A nanobody against a Pseudomonas colicin immunity protein

How does a binder grip a surface where greasy side chains lie beside charges of both signs? This site on a Pseudomonas colicin immunity protein, built mostly from strands, poses that problem: covering its leucines and valines risks stripping water from charged neighbours, which then need partners.

The target sequence is MPESTNHLFAYVRKISDFRPDVTAIVLFNLKVEDDYRVYLEIRFKDYGKLQIEGDHLMLGLDEALESAKFEYGILPIDWRVMSEAEIQRIPFFVGGTSV

The starting nanobody is QVQLVESGGGLVQAGGSLRLSCAASGLTENINTYAWFRRAPGKEREFVAAIRTLGGGTYYADSVKGRFTISRDHAKNTVSLQMNSLRPEDTAVYYCAASNEGVRNVDEFEPIMEYWGQGTRVTVSA

The predicted pose of the binder on its target:
């Protein structure tokens, strides 16, 4: 579905000076009202083990993509859509829309 | 630019209750975390409670768990701290803080805070 294609995953291409332990980024799309969407950038130390460094709330996809390129060297081709199984494994913080 | 203004502090007897409020204004749309901290006379500032704006998760210092409740009113853009069963050792200046970052452990909240209020004084008499 189009909404499920909005949750994106990428491995970093370069080590960040600010956050040297981050190896992968998820952009988790959240609907906060009507069709307005925000993106929760989730920073992983180890994606396979779900070891999370932290997260950052971003107001738009363009901002999130530019931030990821600047900080981690991530290019458009590096992003992939997350599977439903991957999405379900992140229910801890992002189990849907904000309350 | 985000501004945070605390209110509700005052003098209260031990065993009593107070409700602190924090009004947020400015560019608040990407605030991910609101928190309360406190500084007692002669002591370092310490974490009290935090709430995530997405998902509503709450976090508490062990010293206040079960007595204090953090809550958020999205429509009014306010964060509250209900303080029950107050003790003299709860005497402090209480600060509201906010960040567009989120963390997983209570000892990690202070380093990520980007905006701070001026504080509101709470005095708990024996």
């Amino acid at each position: 579905m189009p909404e499920s294609t909005n949750h994106l995953f990428a491995y970093v291409r370069k080590i960040s000076d600010f956050r040297p332990d981050v190896t992968a980024i998820v952009l988790f799309n959240l609907k906060v009202e009507d069709d307005y969407r925000v993106y929760l950038e989730i920073r992983f130390k180890d994606y396979g083990k779900l070891q999370i460094e932290g997260d950052h709330l971003m107001l738009g996809l363009d901002e999130a993509l530019e931030s990821a390129k600047f900080e981690y060297g991530i290019l458009p081709i590096d992003w992939r859509v997350m599977s439903e199984a991957e999405i379900q494994r992140i229910p801890f913080f992002v189990g849907g829309t904000s309350v | 630019q985000v501004q945070l203004v605390e209110s509700g502090g005052g003098l209260v007897q031990a065993g009593g209750s107070l409700r602190l409020s924090c009004a947020a204004s400015g560019l608040t749309e990407n605030i991910n975390t609101y928190a309360w901290f406190r500084r007692a006379p002669g002591k370092e500032r310490e974490f009290v409670a935090a709430i995530r704006t997405l998902g509503g998760g709450t976090y508490y210092a062990d010293s206040v768990k079960g007595r204090f409740t953090i809550s958020r009113d999205h429509a009014k853009n306010t964060v509250s701290l209900q303080m029950n069963s107050l003790r003299p050792e709860d005497t402090a200046v209480y600060y509201c803080a906010a960040s567009n970052e989120g963390v997983r452990n209570v000892d990690e909240f202070e380093p990520i805070m980007e905006y701070w209020g001026q504080g509101t004084r709470v005095t708990v008499s024996a």

Residues are numbered sequentially along each chain, without an antibody numbering scheme. All structures and binding effects here are computed, and none is measured.

How would G55E, Y59T and E101Q change the interaction with the target? They likely wouldn't change its strength, so the start remains the running best. Binder Glu101, in CDR3, forms salt bridges with target Arg19 and Arg43, and neutral Gln101 hydrogen-bonds to both instead. In CDR2, Glu55 gains contact with target Val94, while position 59 has no lasting contact either way. The pose also shifts, so gains and losses may be cancelling.

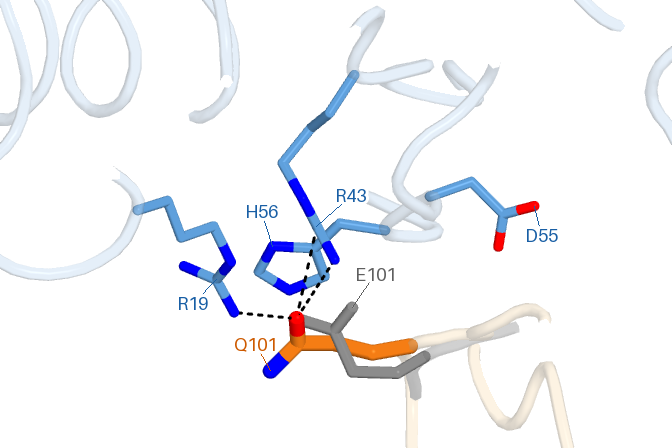
E101Q beside target Arg19, Arg43 and His56, with the old side chain gray, the new one orange and target residues blue. These views use one predicted model apiece and draw its polar contacts as dashes; only those that persist from model to model count as bonds in the text.

Could E29P, N30M and T53R cost the binder some of its grip? No, the predicted grip tightens, and this mutant becomes the running best. In CDR1, Pro29 rests on target Tyr36, whereas Glu29 lay against target Leu59, and Met30 gives that leucine a greasier neighbour than Asn30. In CDR2, Thr53 had no stable partner, but Arg53 lies along target Val32 and forms a salt bridge with target Glu33. These matches plausibly outweigh lost hydrogen bonds to target His56 and lost packing on target Leu30.

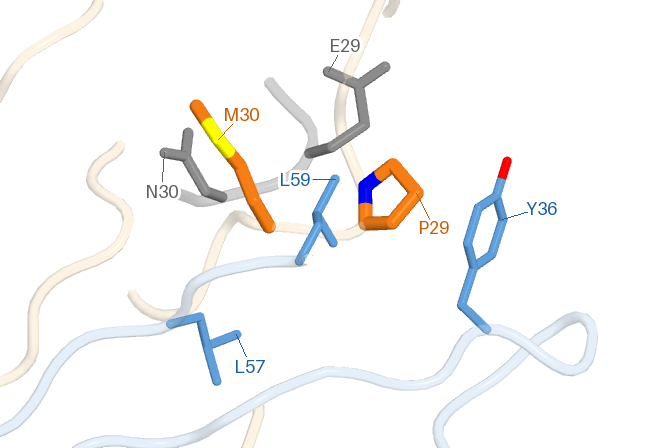
E29P and N30M beside target Tyr36, Leu57 and Leu59.

What is the expected affinity change for the P29L, R53L and G55A mutant? A large decrease. Leucine cannot keep Arg53's salt bridge to target Glu33, which may contribute. The binder also gives up Pro29, on target Tyr36, and Gly55, which grazes target Phe92 and Phe93. No reliable structure emerges, so the new contacts are unknown.

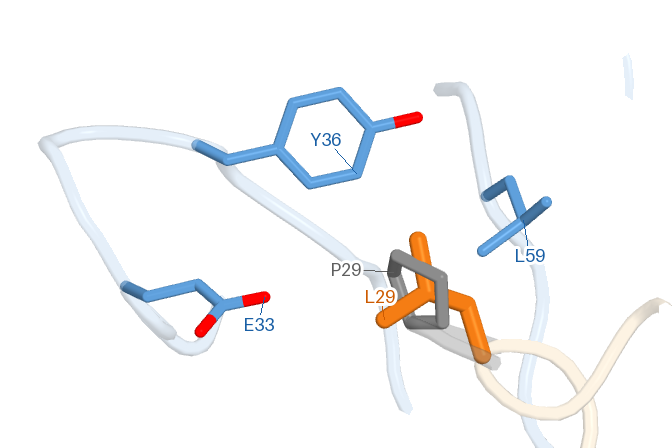
P29L beside target Glu33, Tyr36 and Leu59.

Is N100R likely to strengthen binding? No, it is probably neutral. This CDR3 residue keeps its backbone hydrogen bond with target Leu57, while its side chain trades a hydrogen bond to that residue for packing on target His56. Elsewhere, binder Glu101 regains a hydrogen bond to the same histidine, and Pro29 leaves target Tyr36.

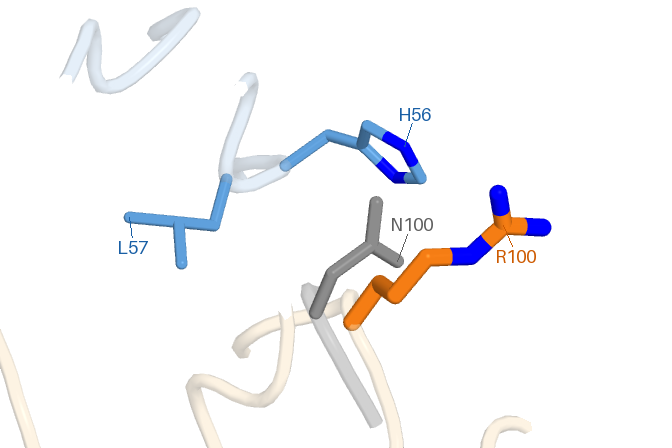
N100R beside target His56 and Leu57.

How would P29I, R53V and N100R change the interaction? They are predicted to weaken it. Ile29 reaches target Val32 as well as Tyr36, and Arg100 behaves as it did alone. Val53, however, only brushes target Glu33, making the loss of the arginine's salt bridge and packing the likeliest cause.

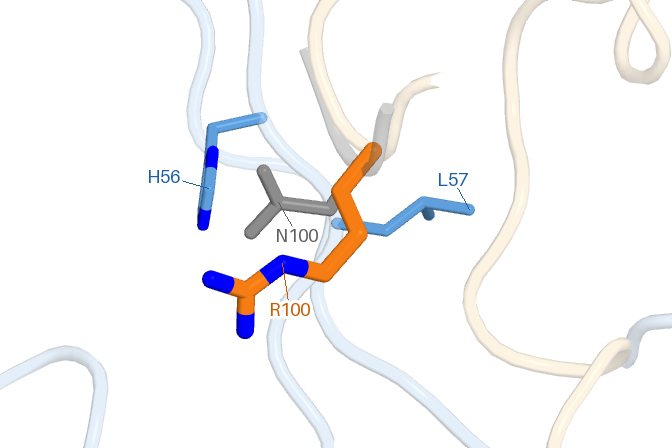
N100R with target His56 and Leu57.

Could E101Y cost the binder some of its grip? Yes, the modelled grip loosens. Glu101 pairs with target Arg19 and Arg43 and leans on target His56, whereas the tyrosine mutant cannot be placed with confidence. Since glutamine was tolerated alongside other substitutions, the ring's bulk may matter more than the missing charge.

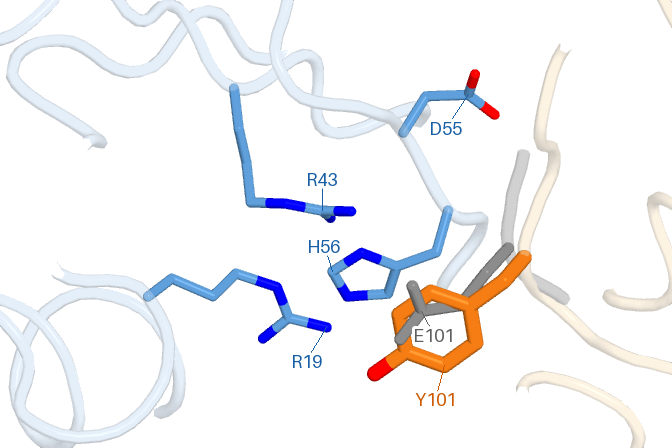
E101Y beside target Arg19, Arg43 and His56.

What affinity change is expected for R53V alone? A decrease. The short valine loses both the packing on target Val32 and the salt bridge to target Glu33, and a new contact between binder Leu54 and target Leu40 apparently fails to compensate. This substitution isolates Arg53 as a contributor.

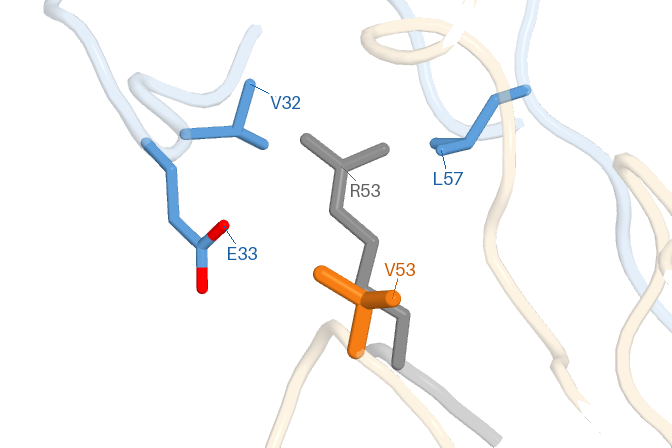
R53V beside target Val32, Glu33 and Leu57.

Is R53T likely to strengthen binding? No, it probably weakens it. Back at its starting threonine, position 53 lets go of target Val32 and Glu33, although binder Met30 gains contacts with target Leu57 and Met58. A small polar group seems no replacement for a long, charged one.

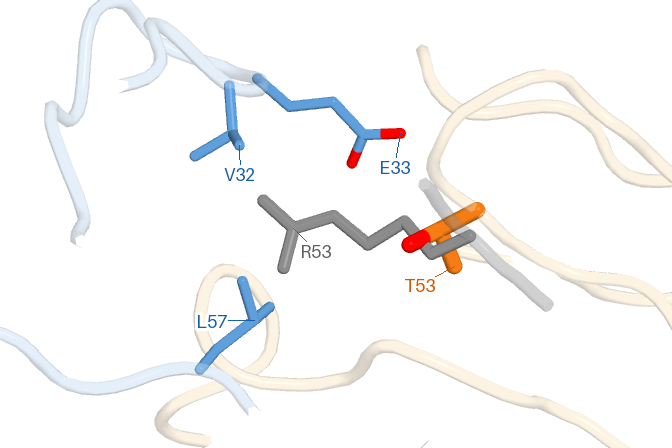
R53T beside target Val32, Glu33 and Leu57.

How would M30F, G56V and E101Q change the interaction? They would weaken it greatly, by prediction. In the running best, Met30 sits on target Leu59, Gly56 skims target Phe93, and Glu101 holds the two target arginines. Added bulk and lost charge could both hurt, but with no trustworthy structure the blame cannot be assigned.

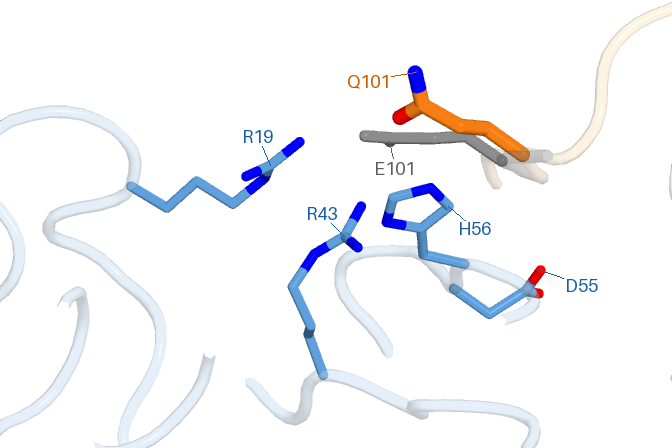
E101Q beside target Arg19, Arg43 and His56.

Could P29L, R53K and R104K cost the binder some of its hold? Yes, the computed hold loosens. Leu29 adds target Val38 and Leu59 to the Tyr36 contact, and Lys104 in CDR3 settles on target Ile52, which Arg104 only grazed. Yet Lys53 keeps neither the salt bridge to target Glu33 nor the packing on target Val32. Positive charge alone may be insufficient there, though the other substitutions cloud that inference.

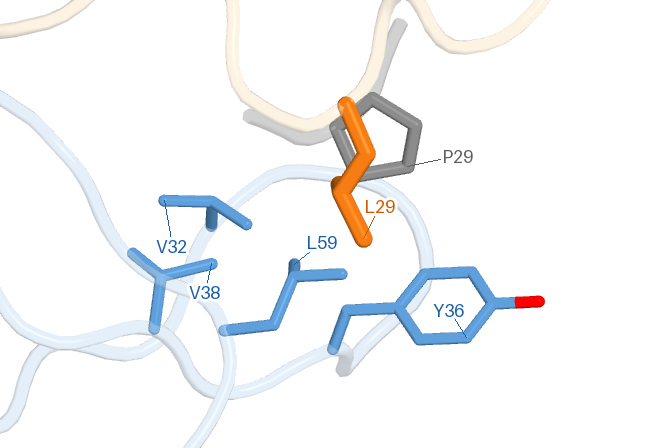
P29L beside target Tyr36, Val38 and Leu59.

What is the expected affinity change for the N100M mutant? None to speak of. Like arginine, methionine gives up the side-chain hydrogen bond to target Leu57, lies against target His56 and preserves the backbone pairing. Three quite different residues fare alike, suggesting that the main chain does the work here.

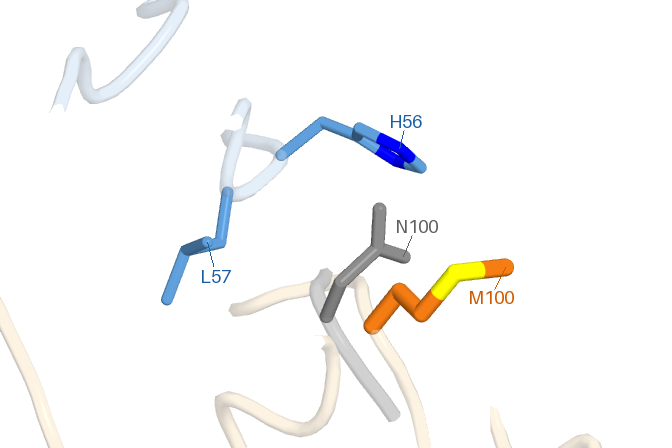
N100M beside target His56 and Leu57.

Are M30L, N100R and F109V likely to strengthen binding? Yes, and by a large predicted margin, so all three enter the running best. Binder Leu30 covers target Met58 as well as Leu59, a good match for a branched hydrocarbon. Arg100 retains only the backbone bond to target Leu57, and CDR3 position 109 makes no lasting contact before or after. Binder Arg104 gains a hydrogen bond to the backbone of target Glu53, while Leu54 moves from target Val32 to Leu40. N100R was neutral alone, so the gain may come from Leu30, an indirect effect of Val109, or the combination.

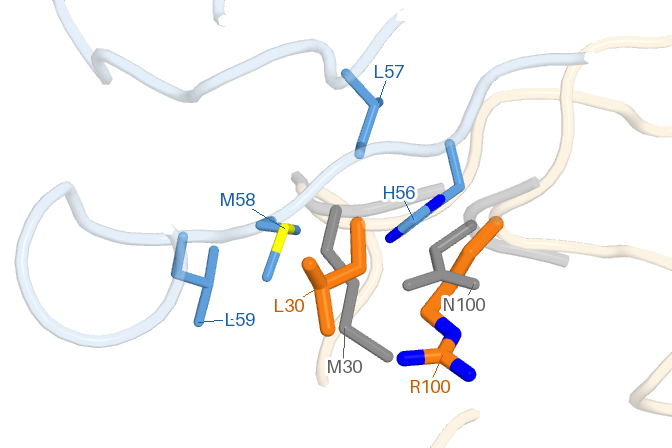
N100R and M30L beside target His56, Leu57, Met58 and Leu59.

How would R53Q, L54T and G102H change the interaction? They are expected to weaken it sharply. No dependable pose results, so only the old contacts offer clues. Gln53 lacks the charge that paired with target Glu33, and Thr54 offers less hydrocarbon to target Leu40 and Leu57. His102 adds a ring where glycine's backbone bonded to target Asp55, possibly crowding that close approach.

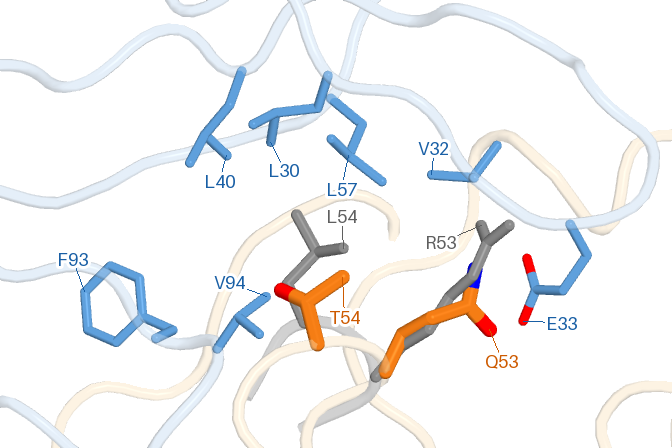
L54T and R53Q, laid onto the earlier design's pose, beside target Val32, Glu33, Leu40 and Leu57.

Could I31L, R52N and R53G cost the binder some of its grip? Yes, the predicted grip loosens greatly, and the mutant's placement is uncertain. Ile31 only skims target Leu57, but Arg52 and Arg53 form salt bridges with target Asp55 and Glu33, respectively. Removing both charges from CDR2 is the most plausible explanation.

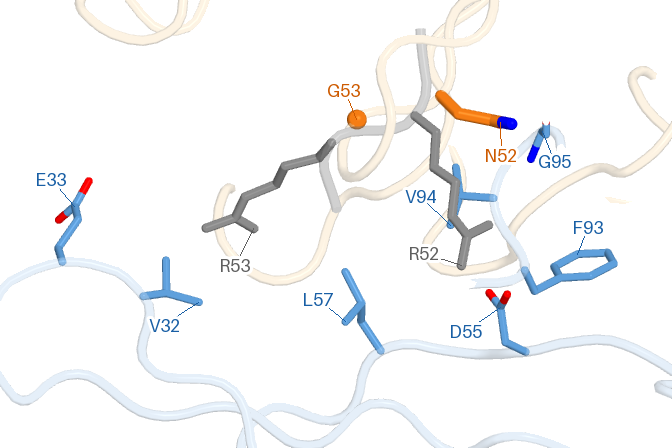
R52N and R53G beside target Val32, Glu33 and Asp55.

What affinity change is expected from N32L, G55I and G56L? A decrease. Binder Leu32 still touches target Leu57, but presses hydrocarbon against target Asp55, where Asn32 supplied a hydrogen bond. That is probably a poor trade for a carboxylate. Ile55 gains target Phe92 and Leu56 brushes target Val99, but the pose shifts and Arg53 comes off target Val32, so the cause may be shared.

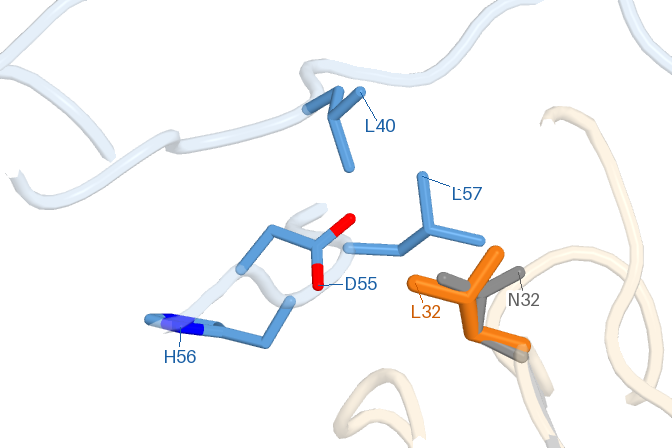
N32L beside target Asp55, His56 and Leu57.

Is P29H likely to strengthen binding? Yes, likely, and this mutant becomes the running best. Proline and histidine both rest on target Tyr36. An aromatic imidazole may suit the tyrosine ring better, or losing proline may relax CDR1, but the contacts alone do not explain the gain.

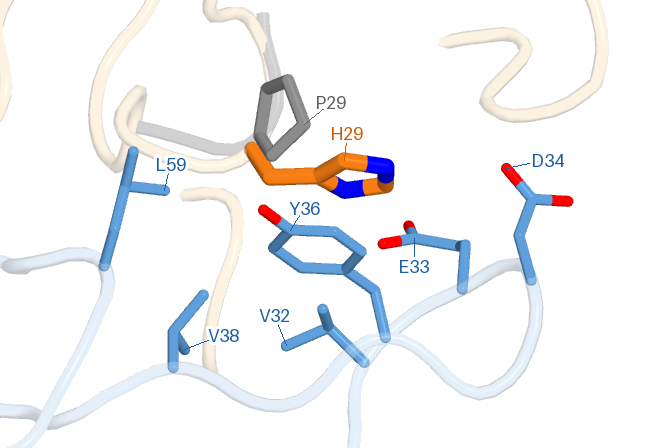
P29H beside target Tyr36, Val38 and Leu59.

The best design overall carries E29H, N30L, T53R, N100R and F109V. It has a confidently modelled interface and is predicted to bind far better than the start.

Its sequence is QVQLVESGGGLVQAGGSLRLSCAASGLTHLINTYAWFRRAPGKEREFVAAIRRLGGGTYYADSVKGRFTISRDHAKNTVSLQMNSLRPEDTAVYYCAASREGVRNVDEVEPIMEYWGQGTRVTVSA

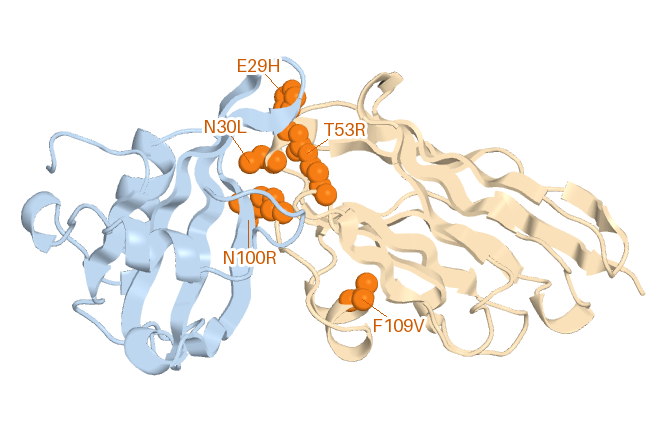
The final complex, with the target pale blue, the binder pale orange and side chains that differ from the start as orange spheres.

What, then, does this target want? In CDR1, the predictions favor histidine at 29 against target Tyr36, an aliphatic residue such as leucine at 30 against target Met58 and Leu59, and a hydrogen-bonding asparagine at 32 for target Asp55. In CDR2, they favor arginines at 52 and 53 for target Asp55 and Glu33, with leucine at 54 over target Leu40. In CDR3, they favor glutamate at 101 for target Arg19 and Arg43, and backbone pairing from position 100 and Gly102 to target Leu57 and Asp55. Binder Arg104 adds hydrogen bonds to the backbone of target Ile52 and Glu53, and position 100 accepts several side chains.

Single substitutions support the conclusions at binder positions 29, 53, 100 and 101, while the rest depend on contacts and combined changes. The predictions argue against shortening Arg53, placing a bulky ring at 101, and taking polar partners away from target Asp55, even when extra hydrophobic contacts appear elsewhere.